Designing a minibinder against a DUF4783 domain-containing protein

A tyrosine sits on a strand of our target, in a patch of aromatic side chains bordered by charged ones. The target is a DUF4783 domain-containing protein from Cytophagia, possibly one domain of it, and the binder has 71 residues.

Target sequence: MKNSKNIFFTLFVLCTLCGFMSGANSREAEIAEIIRGSIKTGNAHTLAGHFERHLELVIDAEQVDFRHVGEGQAELILKNFFKKYPPKDFKYGFQGMASKVRYCTATYQVANGSNFQVYILMRVTDKDYRINTLHFKKE

Starting binder: MLSAKDILKVLIIKLRFYADDEAVKETLDYQSKYVEENDDESALDRVESALAKSSESAEEFRRWYRELREQ

In silico complex, binder last:
């Protein structure tokens, strides 16, 4: 049982990487790189271009806990977050999918400080990918 | 519209993201594998019940479930 769990998760990661070669997975890879690039460069404006009109935004280190925040307010919150915790790197970890959602974890490396674990859930409609949930949890 | 299986897959990862206890993480990993291997409705209902009972906030779990269901 334990070995089967590890094999399945390893195979899933490998399939995600190989999936970058298909047309549908190519669109997902493009969006994933835009999000990674936006976060890695602290570009709240570009990142907010992929928000749903309202999203769940949580940043535990800043006592931010909004179940349903508007994309404009979320952009401002993230702009301040990136200023206070300047990103050095952003690396995806686990990536998963279901019918109309994509979800992942990632590591947000701060230039001179503690890292954050990140959770992202995106909703998918007609190949439009929108962030519904964004959480930063300090390591 | 997401299936129960899909909703459980998403919620197990979200619960794992917040889990600090290694025993809780191991239980969630087991349930994740079980959900992946099963399409049986009664088996998935048992997983849903277990996750709801183990959540620190049953209200928040039901909200997340409902929001994913409404896709």
């Amino acid at each position: 049982m334990k070995n089967s769990k590890n094999i399945f998760f390893t195979l899933f990661v490998l399939c995600t990487l190989c999936g970058f070669m298909s047309g549908a997975n190519s669109r997902e890879a493009e969006i994933a790189e835009i999000i990674r690039g936006s976060i890695k460069t602290g570009n709240a404006h570009t990142l907010a271009g992929h928000f749903e009109r309202h999203l769940e935004l949580v940043i535990d280190a800043e006592q931010v806990d909004f179940r349903h925040v508007g994309e404009g307010q979320a952009e401002l919150i993230l702009k301040n977050f990136f200023k206070k915790y300047p990103p050095k790197d952003f690396k995806y970890g686990f990536q998963g999918m279901a019918s109309k959602v994509r979800y992942c974890t990632a590591t947000y490396q701060v230039a001179n400080g503690s890292n954050f674990q990140v959770y992202i859930l995106m909703r998918v409609t007609d190949k439009d990918y929108r962030i519904n949930t964004l959480h930063f949890k300090k390591e | 519209m997401l299936s129960a299986k899909d909703i459980l897959k998403v919620l197990i990862i979200k619960l794992r993201f917040y889990a600090d206890d290694e025993a809780v993480k191991e239980t969630l990993d087991y349930q994740s594998k079980y959900v992946e291997e099963n399409d049986d409705e009664s088996a998935l209902d048992r997983v849903e019940s277990a996750l709801a009972k183990s959540s620190e906030s049953a209200e928040e779990f039901r909200r997340w479930y409902r929001e994913l269901r409404e896709q």

Every structure and effect here comes from computer prediction, and none is measured. The binder initially lays its first helix across the target's strands, including that tyrosine, Y103, while its fourth helix reaches the target's E56, R67 and R123. Each design makes one substitution in the template, the best binder so far.

1. Q: The binder's L2 lies in a loop and rests against the target's V101. How does L2->H affect predicted affinity? A: It decreases, and the template stays. The variant has no reliable pose, so we cannot read its contacts. A polar histidine is probably a poor partner for a greasy valine.

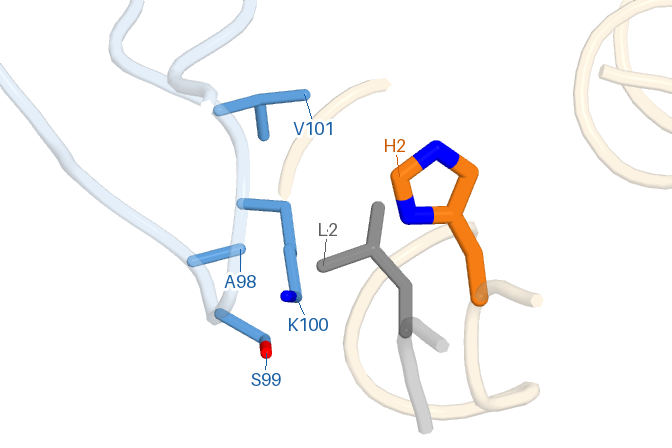
L2->H beside the target's A98, S99, K100 and V101, with the old side chain gray, the new one orange and target residues blue. The close-ups each come from a single predicted structure, whose polar contacts are dashed; some don't hold up in repeat predictions, and the text doesn't count them.

2. Q: Take the same binder leucine, against the target's V101. Does the L2->M variant lose affinity? A: No, it is predicted to gain a great deal, and it becomes the template. M2 still touches V101, but contacts shift elsewhere. The binder's Y18 moves its hydrogen bond from the target's H135 to E56, and the binder's A19 gains a backbone hydrogen bond to the target's K137. Two salt bridges from the fourth helix disappear. Flexible methionine may let the first helix settle more comfortably.

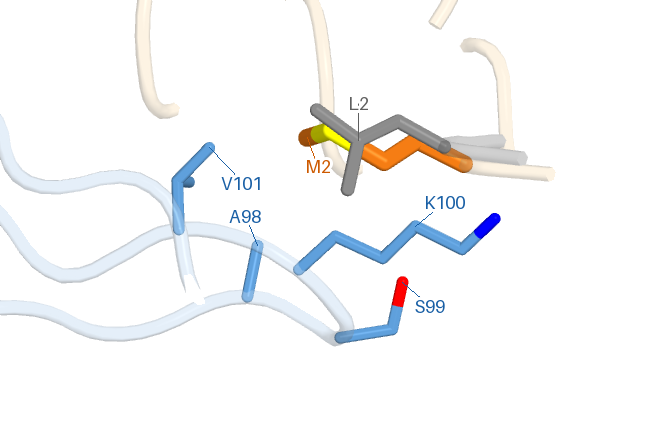
L2->M beside the target's A98, S99, K100 and V101.

3. Q: The binder's R16, on the first helix, makes no lasting contact with the target. With R16->Y, would the complex be more or less stable? A: Less stable, by prediction, so we keep arginine. Tyrosine finds no steady partner either, and the contacts do not explain the loss.

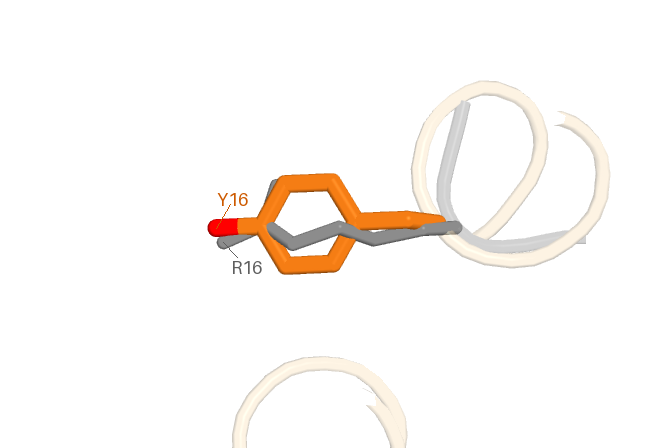
R16->Y, with no target residue near enough to draw.

4. Q: The binder's I13, on the first helix, leans on the target's F94 and Y103. Does I13->D cost us binding? A: Yes, the predicted loss is large, and isoleucine stays. Aspartate touches both rings and even hydrogen-bonds to Y103, but the binder's Y18–E56 and A19–K137 bonds to the target are gone. One new hydrogen bond probably cannot pay for stripping water from a charge among aromatic rings.

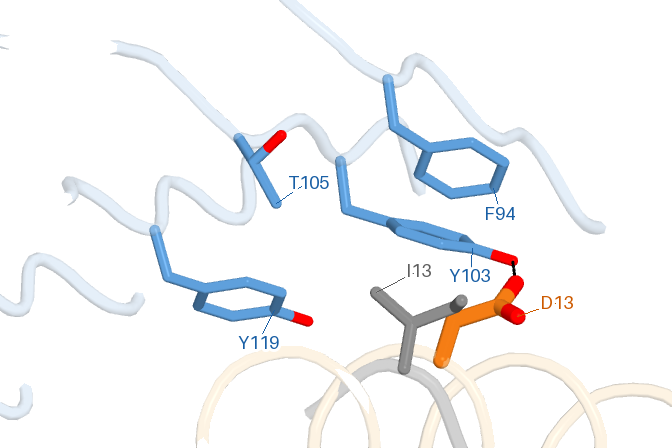
I13->D among the target's F94, Y103, T105 and Y119.

5. Q: The binder's Y18, late in the first helix, hydrogen-bonds to the target's E56, touches H135 and makes a backbone hydrogen bond with K137. Does Y18->F compromise binding relative to the template? A: Yes, severely in the prediction, and we leave it behind. No dependable pose emerges. Phenylalanine lacks only the hydroxyl, which suggests that this group's hydrogen bonding helps hold the helix in place.

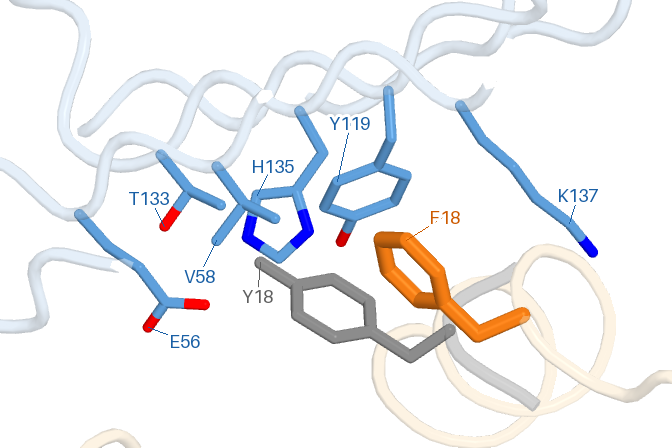
Y18->F near the target's E56, V58, Y119, T133, H135 and K137.

6. Q: Next door, the binder's F17 contacts the target's Q117, V118, Y119, H135 and K137, with a backbone hydrogen bond to the last. What does F17->N do to predicted affinity? A: It falls sharply, and the template is unchanged. The binder cannot be placed with confidence. A small polar amide presumably cannot cover the broad surface that the ring spans.

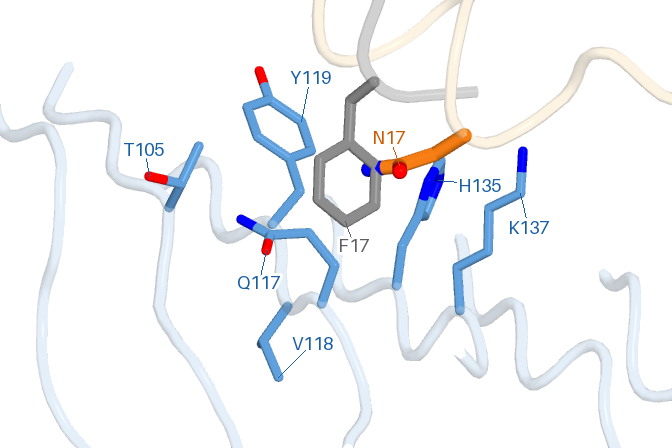
F17->N near the target's T105, Q117, V118, Y119, H135 and K137.

7. Q: The binder's K9, on the first helix, only grazes the target's Y103. Does the K9->I variant lose affinity? A: Yes, a large loss is predicted, so lysine remains. Isoleucine grazes Y103 too, while farther along the binder's Y18 returns from E56 to H135 and its A19 lets go of K137. The helix may sit differently, though the local contacts do not show why.

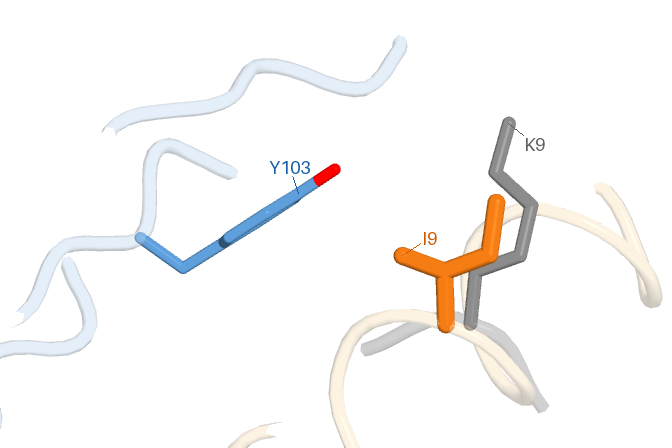
K9->I beside the target's Y103.

8. Q: Return to the binder's I13, against the target's F94 and Y103. Would I13->F make the complex more or less stable? A: Much less stable in the prediction, and we keep isoleucine. The ring reaches more of the target, adding Q95, C104, T105 and Y119, yet the Y18–E56 and A19–K137 bonds are lost. Its bulk may disturb the fit; touching more residues need not mean fitting better.

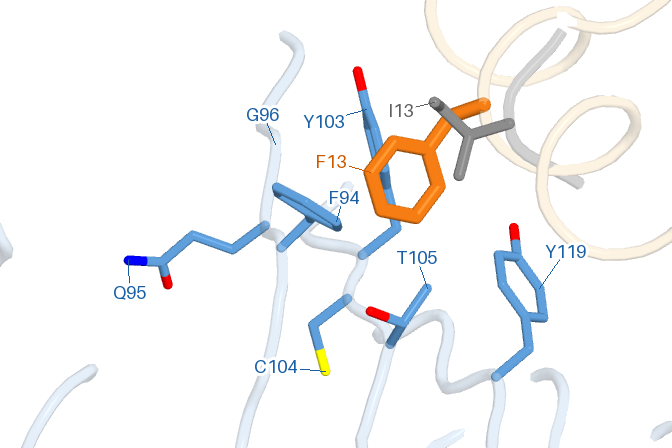
I13->F among the target's F94, Q95, G96, Y103, C104, T105 and Y119.

9. Q: The binder's M2 rests on the target's V101. Does M2->T cost us anything? A: Yes, a great deal of predicted binding, so methionine stays. The variant's pose is uncertain. Threonine is short, branched and partly polar, and probably lacks methionine's nonpolar reach.

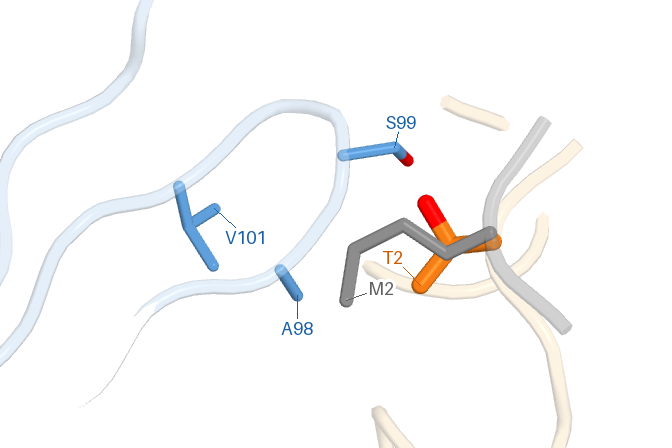
M2->T near the target's A98, S99 and V101, with the variant laid onto the earlier design's pose.

10. Q: The binder's V10, on the first helix, sits against the target's Y103. Does V10->Y compromise binding? A: Yes, heavily by prediction, and the template stands. There is no trustworthy pose to inspect, but a large ring probably lacks room where a small valine meets the target.

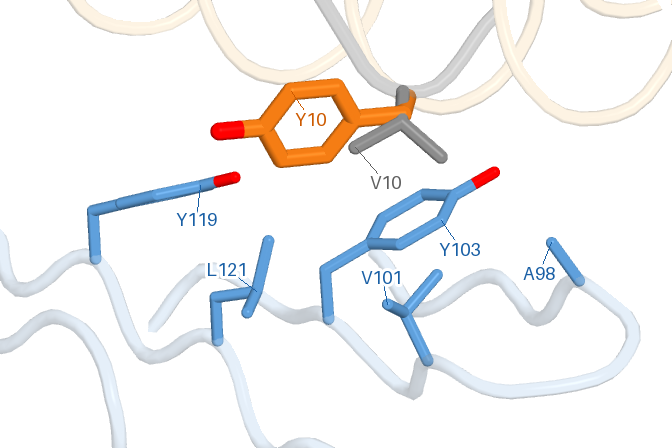
V10->Y near the target's A98, V101, Y103, Y119 and L121.

11. Q: The binder's last residue, Q71, lies in a loop, touching and hydrogen-bonding to the target's R123. How does Q71->F affect predicted affinity? A: It increases, and this design becomes the template. F71 gives up the hydrogen bond but lies against both R123 and V101, and the binder's M2 now also touches the target's K100. An aromatic ring pairs well with both arginine and valine, which likely outweighs an exposed hydrogen bond.

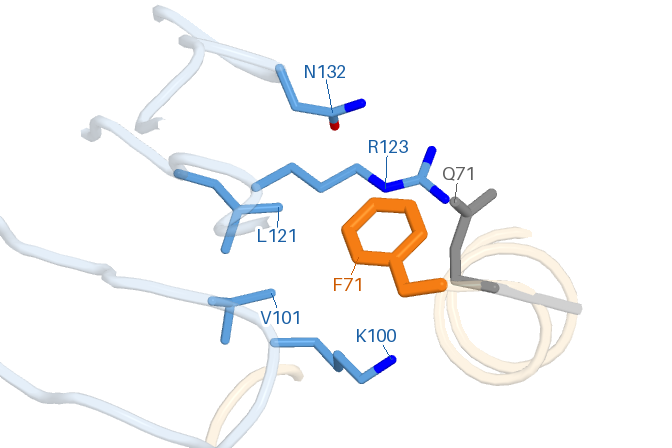
Q71->F near the target's K100, V101, L121, R123 and N132.

12. Q: The binder's K14, on the first helix, forms a salt bridge with the target's E56 and lies along Y119. Does the K14->R variant lose affinity? A: Yes, it is predicted to, and lysine stays. Arginine keeps both contacts, and the binder's R63 also bridges to E56. However, the Y18–E56 and A19–K137 bonds disappear, as does a contact that the binder's I13 now makes with Y119 in the template. The larger charged group may crowd Y18 away from their shared partner.

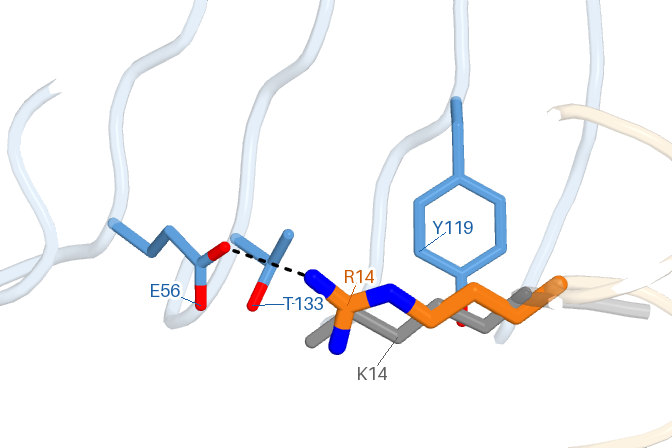
K14->R near the target's E56, Y119 and T133.

13. Q: In this template, the binder's I13 touches the target's F94, Y103 and Y119. Would I13->F leave this complex more or less stable? A: Less stable, with a milder predicted loss than before, and isoleucine stays. The ring adds C104 and T105 without any noted loss of contacts elsewhere. Contacts alone do not explain this result, though both templates seem to prefer the more compact side chain.

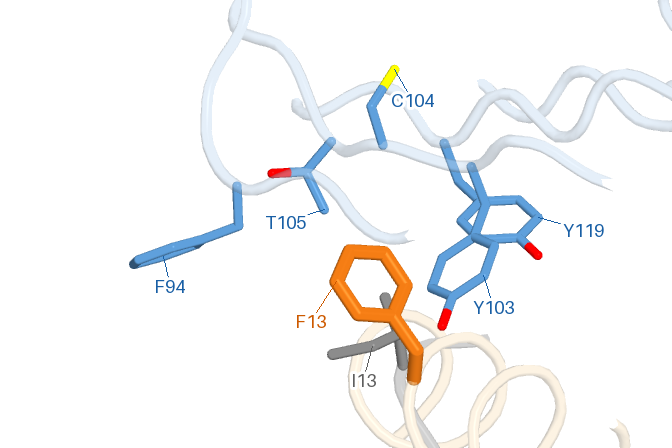
I13->F among the target's F94, Y103, C104, T105 and Y119.

14. Q: The binder's R16 still has no steady partner on the target. Does R16->Y cost us binding with F71 present? A: Yes, predicted binding drops, and arginine is retained. Tyrosine again makes no lasting contact, and the binder's I13 loses touch with the target's Y119. Any effect is probably indirect, perhaps through the binder's own fold.

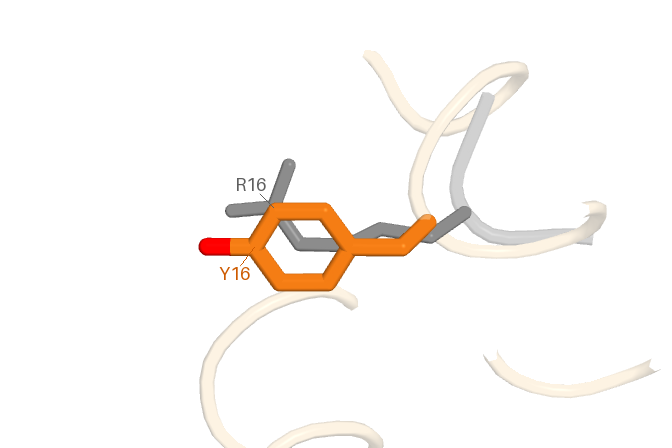
R16->Y, with no target residue close enough to be shown.

15. Q: The binder's M2 now touches the target's K100 and V101. Does M2->L, restoring the original residue, compromise binding? A: Yes, the predicted loss is large, and we keep methionine. Leucine touches S99 and V101, while the I13–Y119 contact and the Y18–E56 and A19–K137 bonds vanish. This mirrors design 2 and supports the idea that unbranched methionine helps seat the whole helix.

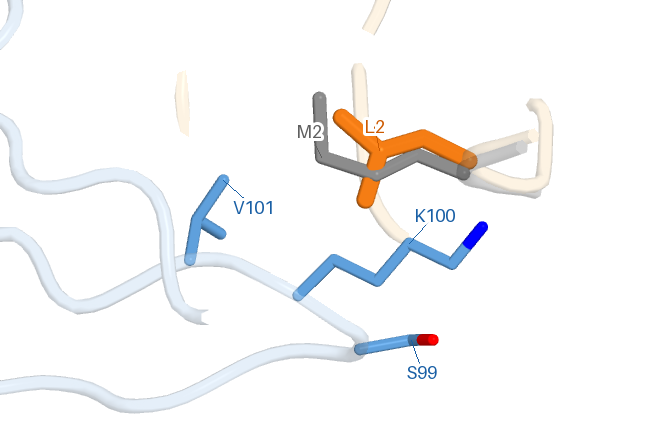
M2->L near the target's S99, K100 and V101, with the old binder laid onto the new pose.

16. Q: Consider again the binder's K14, bridging to the target's E56 and touching Y119. What does K14->V do to predicted affinity? A: It drops steeply, so the template stays. Valine touches Y119 but cannot form the salt bridge, and the I13–Y119, Y18–E56 and A19–K137 contacts go too. The fourth helix regains two salt bridges, evidently too little compensation. Together with design 12, this suggests that both lysine's charge and its slender shape matter.

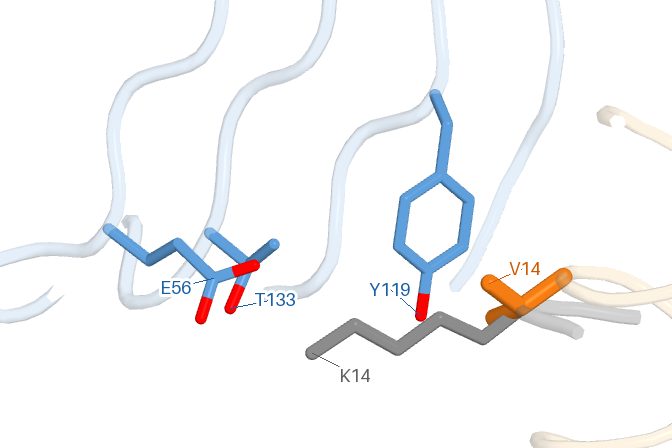
K14->V near the target's E56, Y119 and T133.

17. Q: The binder's R63, on the fourth helix, lies against the target's R67, two positive charges side by side. Does the R63->K variant lose affinity? A: No, predicted affinity is about the same, and the template is retained. Lysine no longer rests on R67 but keeps a like charge nearby. That direct contact probably contributes little.

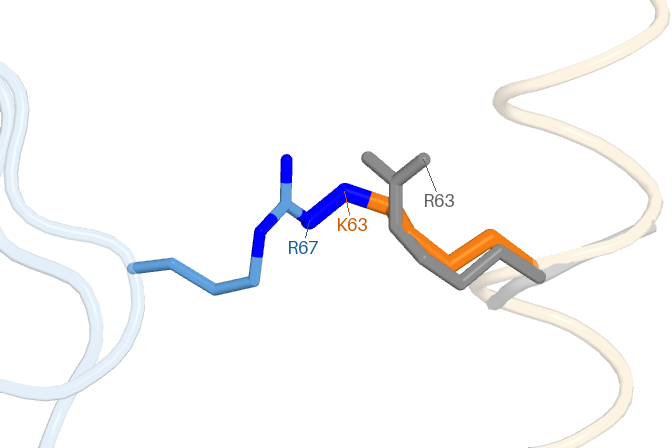
R63->K beside the target's R67, with the old binder laid onto the new pose.

The best design overall is design 11, carrying L2->M/Q71->F. It has a confidently modelled interface and is predicted to bind far better than the starting binder.

Final binder: MMSAKDILKVLIIKLRFYADDEAVKETLDYQSKYVEENDDESALDRVESALAKSSESAEEFRRWYRELREF

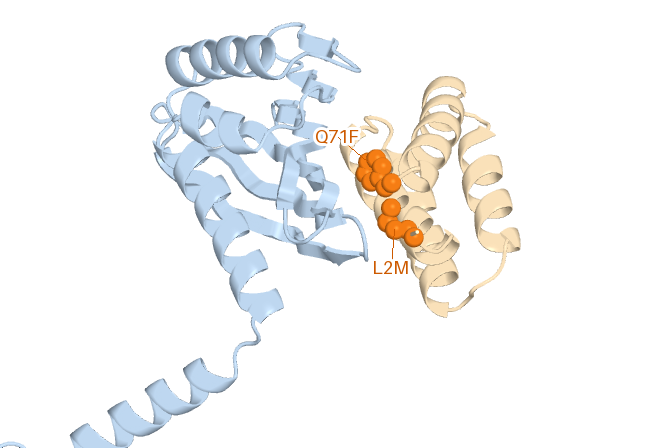
The final complex, with the target pale blue, the binder pale orange and the side chains that differ from the start as orange spheres.

What does this target want? The predictions favor a first helix with compact nonpolar side chains, V10 and I13, over the target's aromatic patch around Y103, and a broad ring, F17, across its Q117, Y119 and H135. They favor the binder's K14 and Y18 together at the target's E56, one supplying a charge and the other a hydroxyl, with the end of the helix hydrogen-bonded to the target's K137. Around the target's V101, they favor flexible methionine at binder position 2 and an aromatic ring at 71, which also covers the target's R123.

On the binder, the predictions argue against histidine, threonine or leucine at 2, large rings at 10 or 13, a negative charge at 13, a small polar residue at 17, removing the hydroxyl at 18, and arginine or valine at 14. They also favor leaving K9 and R16 charged, although each has been compared with only one alternative and neither makes much contact. Position 63 accepts either arginine or lysine.